The binder covers a patch of a bacterial polymerase nucleotidyl transferase domain-containing protein where strands and loops bearing acidic side chains run between helices with exposed hydrophobic ones. All structures are models, and every statement about binding is a prediction drawn from them, with nothing measured.

Target: MAKRKVKAAIEFLERCLKEGGVTPSRIILFGSQAKGKATKESDIDVVIISEDFRNKDILQRAAMTKDAEVRTLKKFMIPLDIVTLTPEENNTSLITAYTQDADVVSAK

Starting nanobody: EVQLVESGGGLVQPGGSLRLSCVGSGRDLGLYRTGWYRQAPGQEPEFLARISRSGVTVYADSVKGRFTISRDLAKSTVYLQMDYLKPEDTAVYYCNARNVILGEEAWGQGTQVTVSS

Predicted starting complex, target first:
Amino acid sequence: MAKRKVKAAIEFLERCLKEGGVTPSRIILFGSQAKGKATKESDIDVVIISEDFRNKDILQRAAMTKDAEVRTLKKFMIPLDIVTLTPEENNTSLITAYTQDADVVSAK
Amino acid sequence: EVQLVESGGGLVQPGGSLRLSCVGSGRDLGLYRTGWYRQAPGQEPEFLARISRSGVTVYADSVKGRFTISRDLAKSTVYLQMDYLKPEDTAVYYCNARNVILGEEAWGQGTQVTVSS
């Protein structure tokens, strides 16, 4: 039940991102939700990978995702922790090491 | 790694206000979800408030309407405005910064808040 709600929240987040002009190539679940250690107070930790973040700084990326974050929180009542990466940033060996236990929720 | 230093604690009368500050250094604080926790002697740590990387805020029910989290990234600072303080708010207050991609979680040393008549 909790896993289904988290998955539904991520799918809704993706729809909100697309409506706002951000097209994810991948959305990856991280953290306690991915490791099966989530409590009812746990955040949904996600990485959004998109070409739309190219040449965007931290504040610009935050602005691009904030509406989707707010809408998802209001609908599911589960806080999000969103990390934004370009495909190039995602391909670093350091990021790959941190994603080994992650659940991938494909953008398609 | 990010380092965090809290300040602004002290003694205040019931009904009073305090503003806590948490200054981050070492890395851009905008990379982190940040928040505030407190711990009274003999108690478990209690979540109070957090602010996401994009600026979305979440509060514990125990402090909604009385506490406000905010930040100024240009000053590398996260704030907790505490209004209508009660003796039950007496605790050490800690700020926290977390980034799951970097595998980092940092805590400040804490600042004492005492609400006493």

Numbering runs sequentially along each chain, without an antibody scheme. Substituted residues belong to the binder, and the partners they touch belong to the target. Each variant is built on, and compared with, the best design so far.

Problem: S54 in CDR2 rests against A62 and K66 and hydrogen-bonds to E69. I101 in CDR3 sits among F30, V47, V83 and I95. What do S54A and I101L do together?

Solution: Predicted binding is stronger, and both are kept. A54 gives up the hydrogen bond but stays against the helix, while L101 also reaches L85. Leucine may fill this hydrophobic pocket better, though either substitution could be responsible.

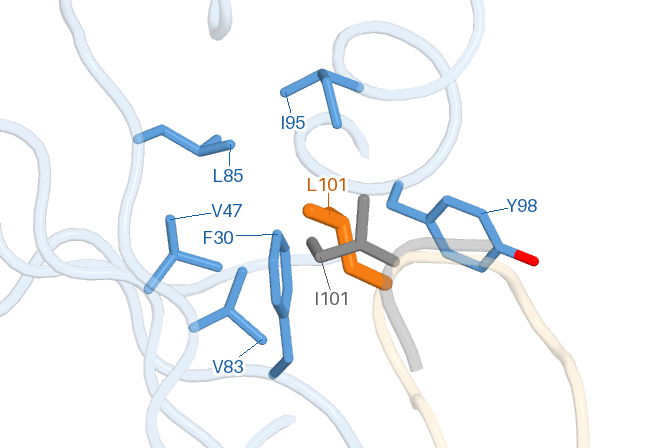
I101L among target F30, V47, V83, L85, I95 and Y98, with the old side chain gray, the new one orange and the target blue. Here and below, any dashes link polar atoms that lie close in one sampled model; the discussion ignores those that don't recur across predictions.

Problem: In CDR1, G30 grazes I58 and L31 leans on it. T57 in CDR2 just reaches target L73. How do G30W, L31Y and T57W fare?

Solution: The variant is weaker in predicted binding. W30 lies against I58 and L59, Y31 stays on I58, and W57 remains marginal. These contacts do not explain the loss.

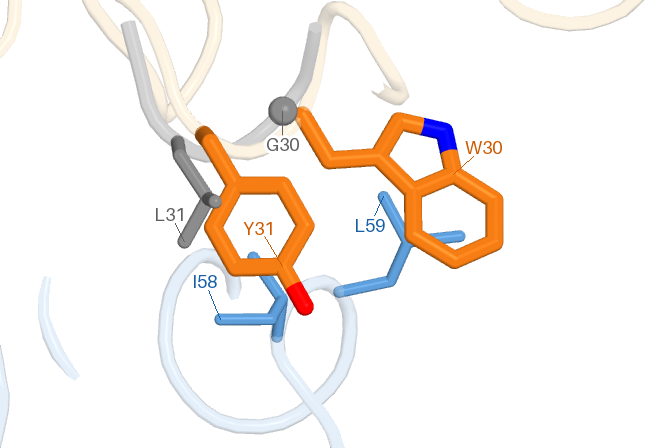
G30W and L31Y beside target I58 and L59.

Problem: V100 in CDR3 touches F30 and D45. What follows from V100L?

Solution: Predicted binding is about the same, so valine stays. Leucine keeps F30 and leaves D45, suggesting some latitude in aliphatic shape here.

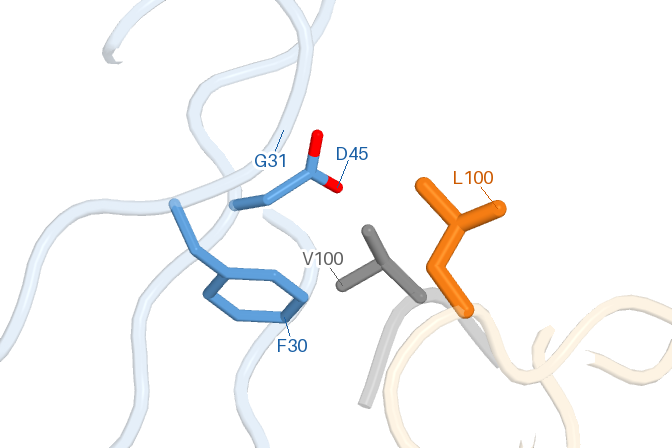
V100L near target F30, G31 and D45.

Problem: R50 in CDR2 forms a salt bridge with D43 and lies along P79. The backbone of L102 in CDR3 hydrogen-bonds to Y98. What about R50L with L102M?

Solution: Predicted binding is far weaker, and the model cannot place the binder reliably. Methionine could still make a backbone bond, so suspicion falls on removing the charge that pairs with D43.

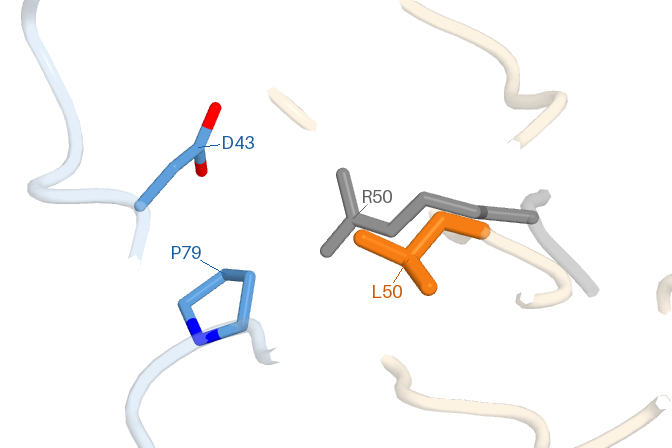
R50L near target D43 and P79.

Problem: D28 in CDR1 contacts I58. In CDR2, S52 hydrogen-bonds to E69, and V56 nestles against K66, E69 and V70. How do D28T, S52W and V56L turn out?

Solution: Much weaker binding is predicted, with no trustworthy pose. Tryptophan removes the serine hydroxyl and may crowd the helix, but its share is not isolated.

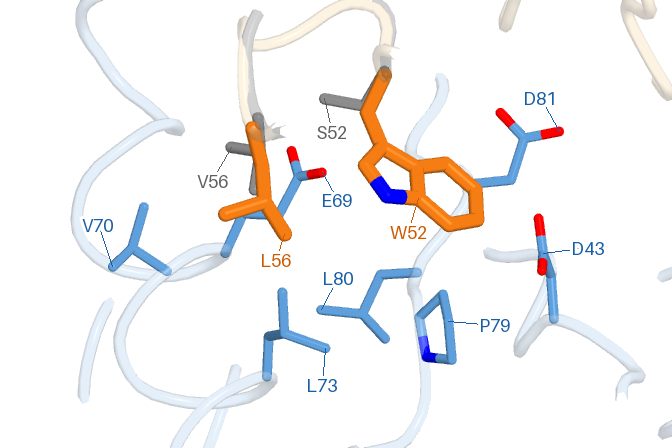
V56L and S52W laid onto the earlier design's pose, near target D43, E69, V70 and L73.

Problem: R33 in CDR1 pairs with D43 and touches D81, R50 pairs with D43 and touches P79, and R98 in CDR3 bridges to D45 and D81. What happens with R33K, R50F and R98Y?

Solution: Predicted binding becomes far weaker and the placement uncertain. Only K33 retains a positive charge, probably too little for this cluster of aspartates.

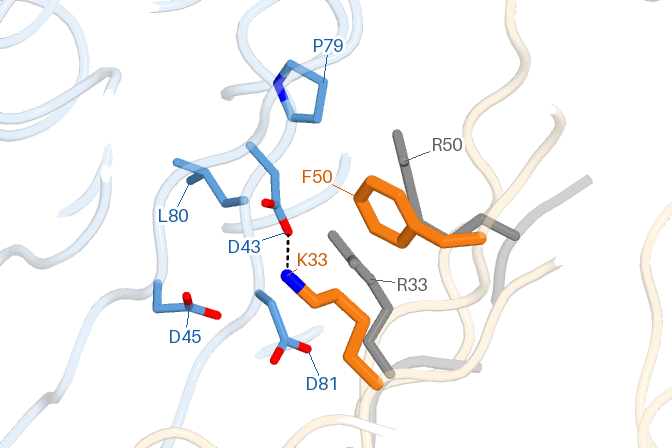
R33K and R50F near target D43, D45 and D81.

Problem: R33 engages D43 and D81, while R53 in CDR2 pairs with D81 and hydrogen-bonds to the I82 backbone. T57 skims target L73, and L101 occupies its pocket. What comes of R33A, R53S, T57N and L101V?

Solution: The prediction is weaker binding. A33 still touches D81, S53 keeps the backbone bond and N57 stays peripheral, but the salt bridges from 33 and 53 vanish. V101 loses F30 and I95. Lost charge and a less filled pocket may both contribute.

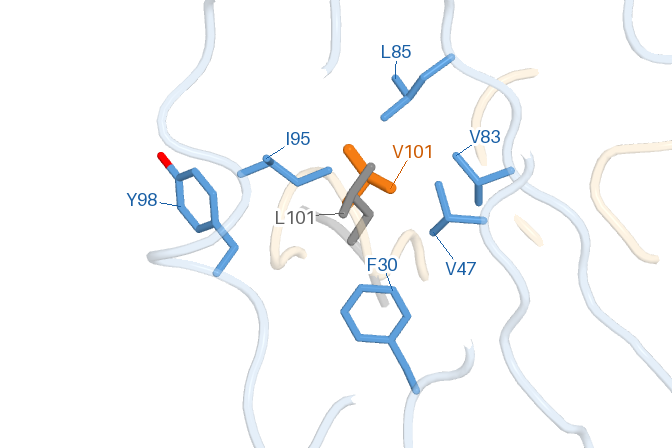
L101V among target F30, V47, V83, L85 and I95.

Problem: G30 only brushes I58. What does G30A alone do?

Solution: It makes predicted binding stronger and is carried forward. A30 lightly touches I58 and L59. Elsewhere, binder V58 meets target L73, and R33 slips off D81. The methyl may add a little hydrophobic contact or steady the loop.

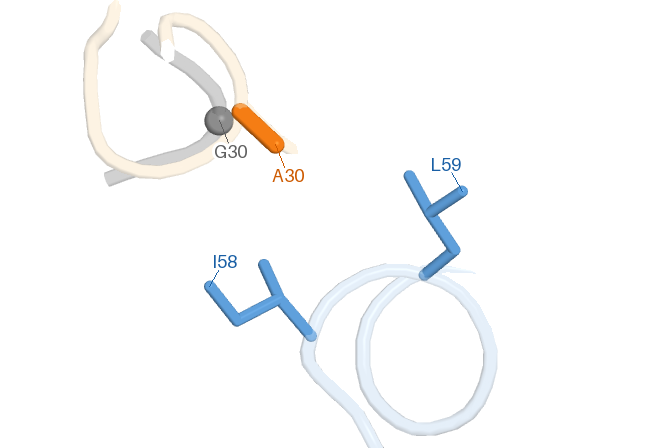
G30A beside target I58 and L59.

Problem: S52 hydrogen-bonds to E69, and A54 sits against A62 and K66. What is the effect of S52R and A54T?

Solution: Predicted binding is much weaker, and no dependable pose emerges. Arginine could in principle pair with E69, but this turn may lie too close to the helix for larger side chains.

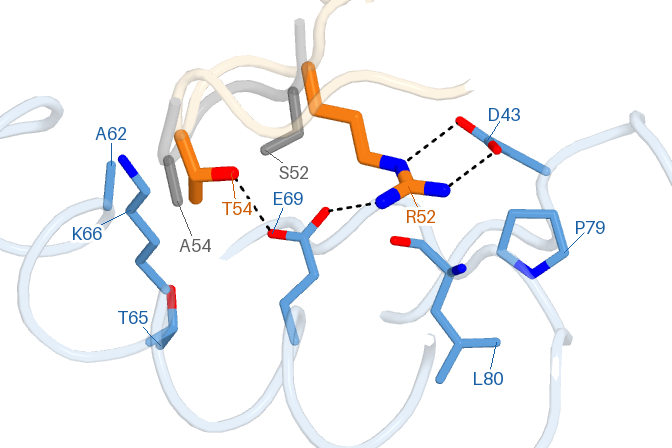
S52R and A54T near target A62, K66 and E69.

Problem: R33 pairs with D43, A54 meets A62 and K66, and L101 contacts F30, V83, L85 and Y98. How do R33H, A54G and L101W compare?

Solution: The model finds no convincing arrangement and predicts far weaker binding. Histidine is mostly uncharged, glycine drops the methyl, and tryptophan may overfill the pocket. Any of these could matter.

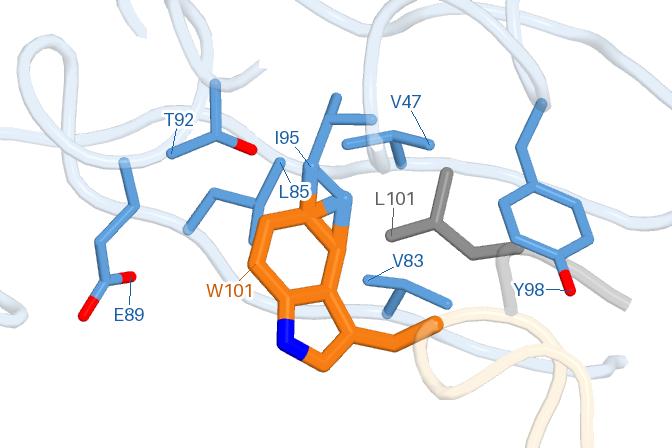
L101W among target V47, V83, L85, I95 and Y98.

Problem: L31 lies on I58, R53 engages D81 and the I82 backbone, and V100 touches F30 and D45. What do L31Y, R53F and V100H bring?

Solution: They bring far weaker predicted binding. Y31 keeps I58, and H100 keeps F30 while adding a backbone hydrogen bond to Y98. However, F53 only grazes A62 and I82, and binder V56 loses K66. The ring at 53 may give up arginine's polar bonds without adding useful packing.

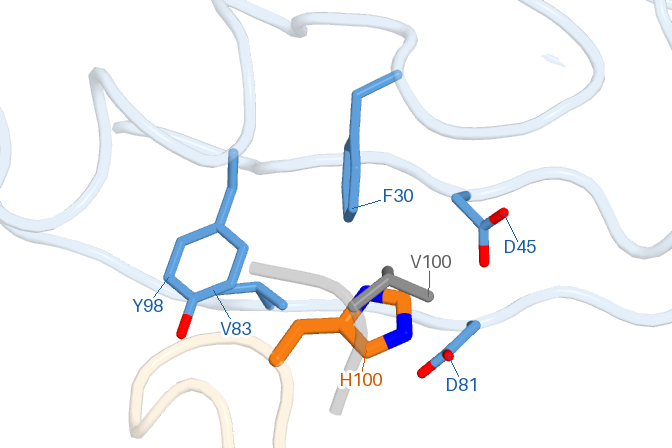
V100H near target F30, D45 and Y98.

Problem: L31 contacts I58, R33 pairs with D43, and R53 holds D81 and the I82 backbone. What results from L31W, R33N and R53W?

Solution: Binding is predicted to be much weaker, with the pose unresolved. Removing positive charge while adding large rings plausibly spoils both charge pairing and fit.

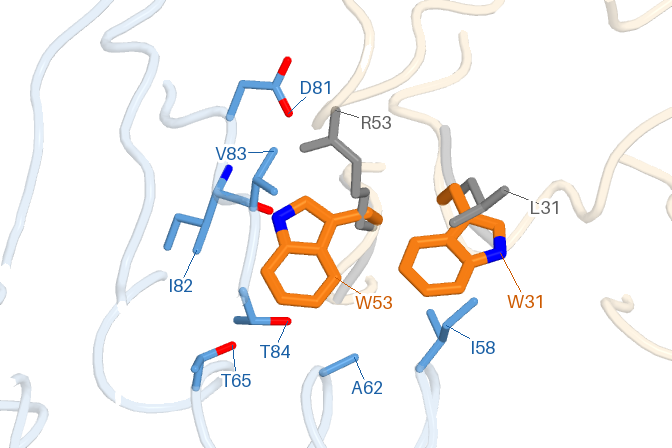
R53W and L31W laid onto the earlier design's pose, near target I58, A62, D81 and I82.

Problem: R50 pairs with D43 and hydrogen-bonds to the L80 backbone, V100 touches F30 and D45, and G103 in CDR3 has no lasting partner. How do R50K, V100I and G103R do?

Solution: Predicted binding is stronger, and all three stay. K50 preserves the salt bridge and lies along P79, I100 touches D45, and R103 reaches Y98. Keeping the charge while extending CDR3's reach may explain the shared gain.

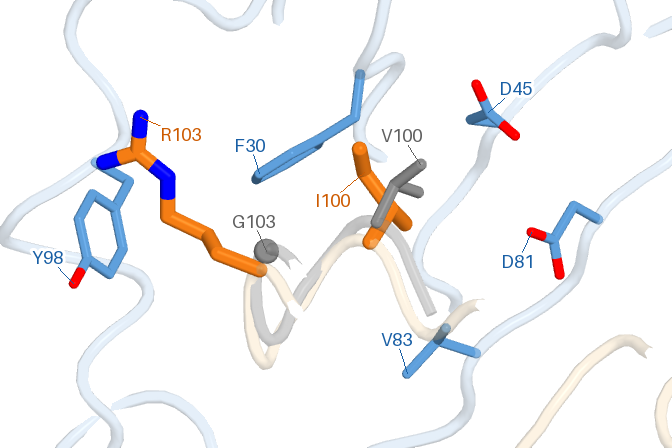
V100I and G103R near target F30, D45 and Y98.

Problem: D28 skims I58, R33 pairs with D43, S52 bonds to E69, and L101 contacts V83, L85 and I95. What about D28S, R33S, S52Y and L101I?

Solution: Far weaker binding is predicted, without a reliable placement. The likely suspects are the lost charge at 33 and the added bulk at 52.

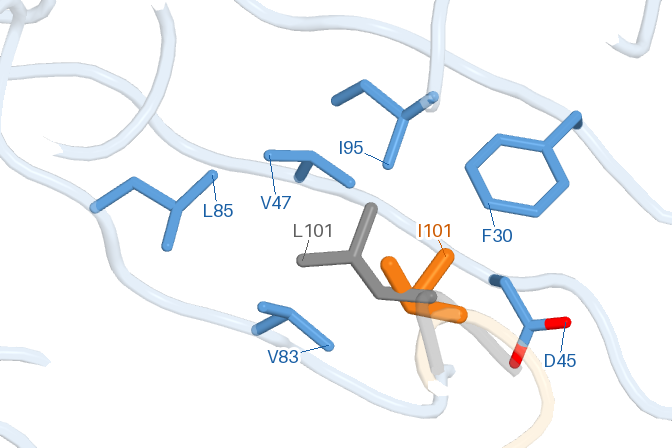
L101I among target F30, V47, V83, L85 and I95.

Problem: D28 skims I58, and R53 engages D81 and the I82 backbone. T34 in CDR1 and E105 in CDR3 have no regular partners. What follows from D28S, T34N, R53I and E105D?

Solution: Predicted binding grows stronger, and the set is kept. I53 exchanges the polar bonds for contact with I58, while S28, N34 and D105 make no persistent contact. Binder framework L73 now meets L59, I100 meets D81 and R103 meets F30, though L101 loses L85. Hydrophobic packing around target I58 and L59 may outweigh the lost salt bridge.

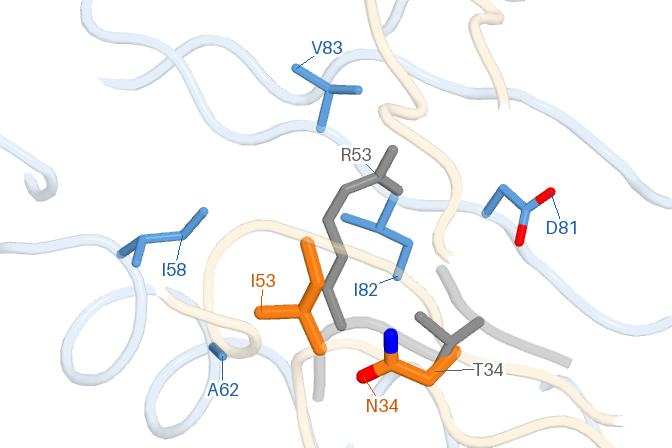
R53I and T34N near target I58, A62, D81 and I82.

Problem: R33 now forms salt bridges with D43 and D81. What does R33I alone do?

Solution: Predicted binding is far weaker. I33 touches D81 but cannot pair with its charge. K50 picks up D81, I100 shifts from D81 to F30 and D45, and R103 leaves F30. These adjustments apparently cannot replace arginine between the aspartates.

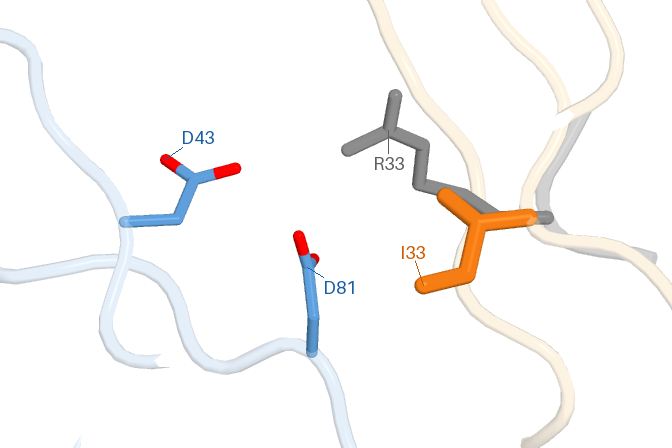
R33I beside target D43 and D81.

Problem: I53 rests against I58. How does I53T fare?

Solution: The outcome is weaker predicted binding. T53 merely brushes A62 and I82. Binder A30 and L73 lose L59, and I100 loses D81, although R98 gains salt bridges to D45 and D81. The smaller, more polar threonine probably fails to sustain the hydrophobic patch.

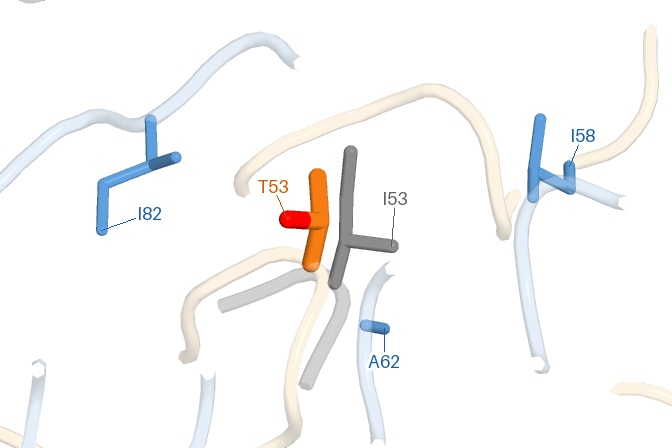
I53T near target I58, A62 and I82.

The best design overall carries D28S, G30A, T34N, R50K, R53I, S54A, V100I, I101L, G103R and E105D. Its predicted binding is far stronger than the starting nanobody's, and its interface is modelled with confidence.

Final sequence: EVQLVESGGGLVQPGGSLRLSCVGSGRSLALYRNGWYRQAPGQEPEFLAKISIAGVTVYADSVKGRFTISRDLAKSTVYLQMDYLKPEDTAVYYCNARNILLREDAWGQGTQVTVSS

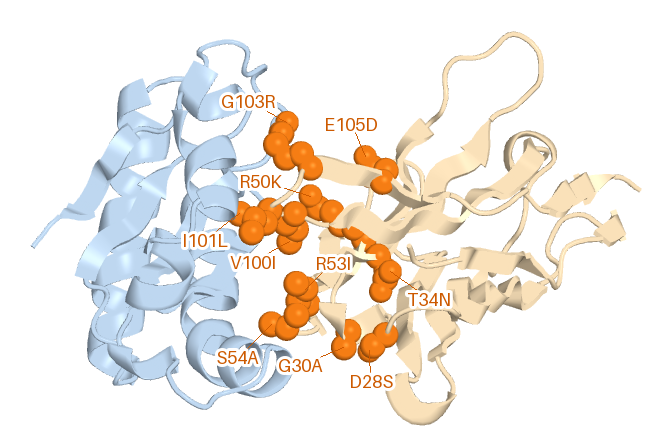
The final complex, with the target pale blue, the binder pale orange and side chains that differ from the start as orange spheres.

The predictions favor positive charge facing target D43 and D81, supplied by arginine at binder position 33 and lysine or arginine at 50. They favor aliphatic side chains around target I58 and L59, from binder A30, L31, I53 and L73. Against the helix bearing A62, K66 and E69, they favor compact residues: S52 for its hydrogen bond, with A54 and V56 alongside. In CDR3, the favored design sets I100 and L101 against target V83, with L101 also reaching I95 and R103 lying over F30 and G31.

The clearest things to avoid, each tested alone, are isoleucine at binder position 33 and threonine in place of I53. Variants that remove the charge at 50, enlarge 52, or put aromatic rings at 31, 53 or 101 also have weaker predicted binding, though always in company with other substitutions.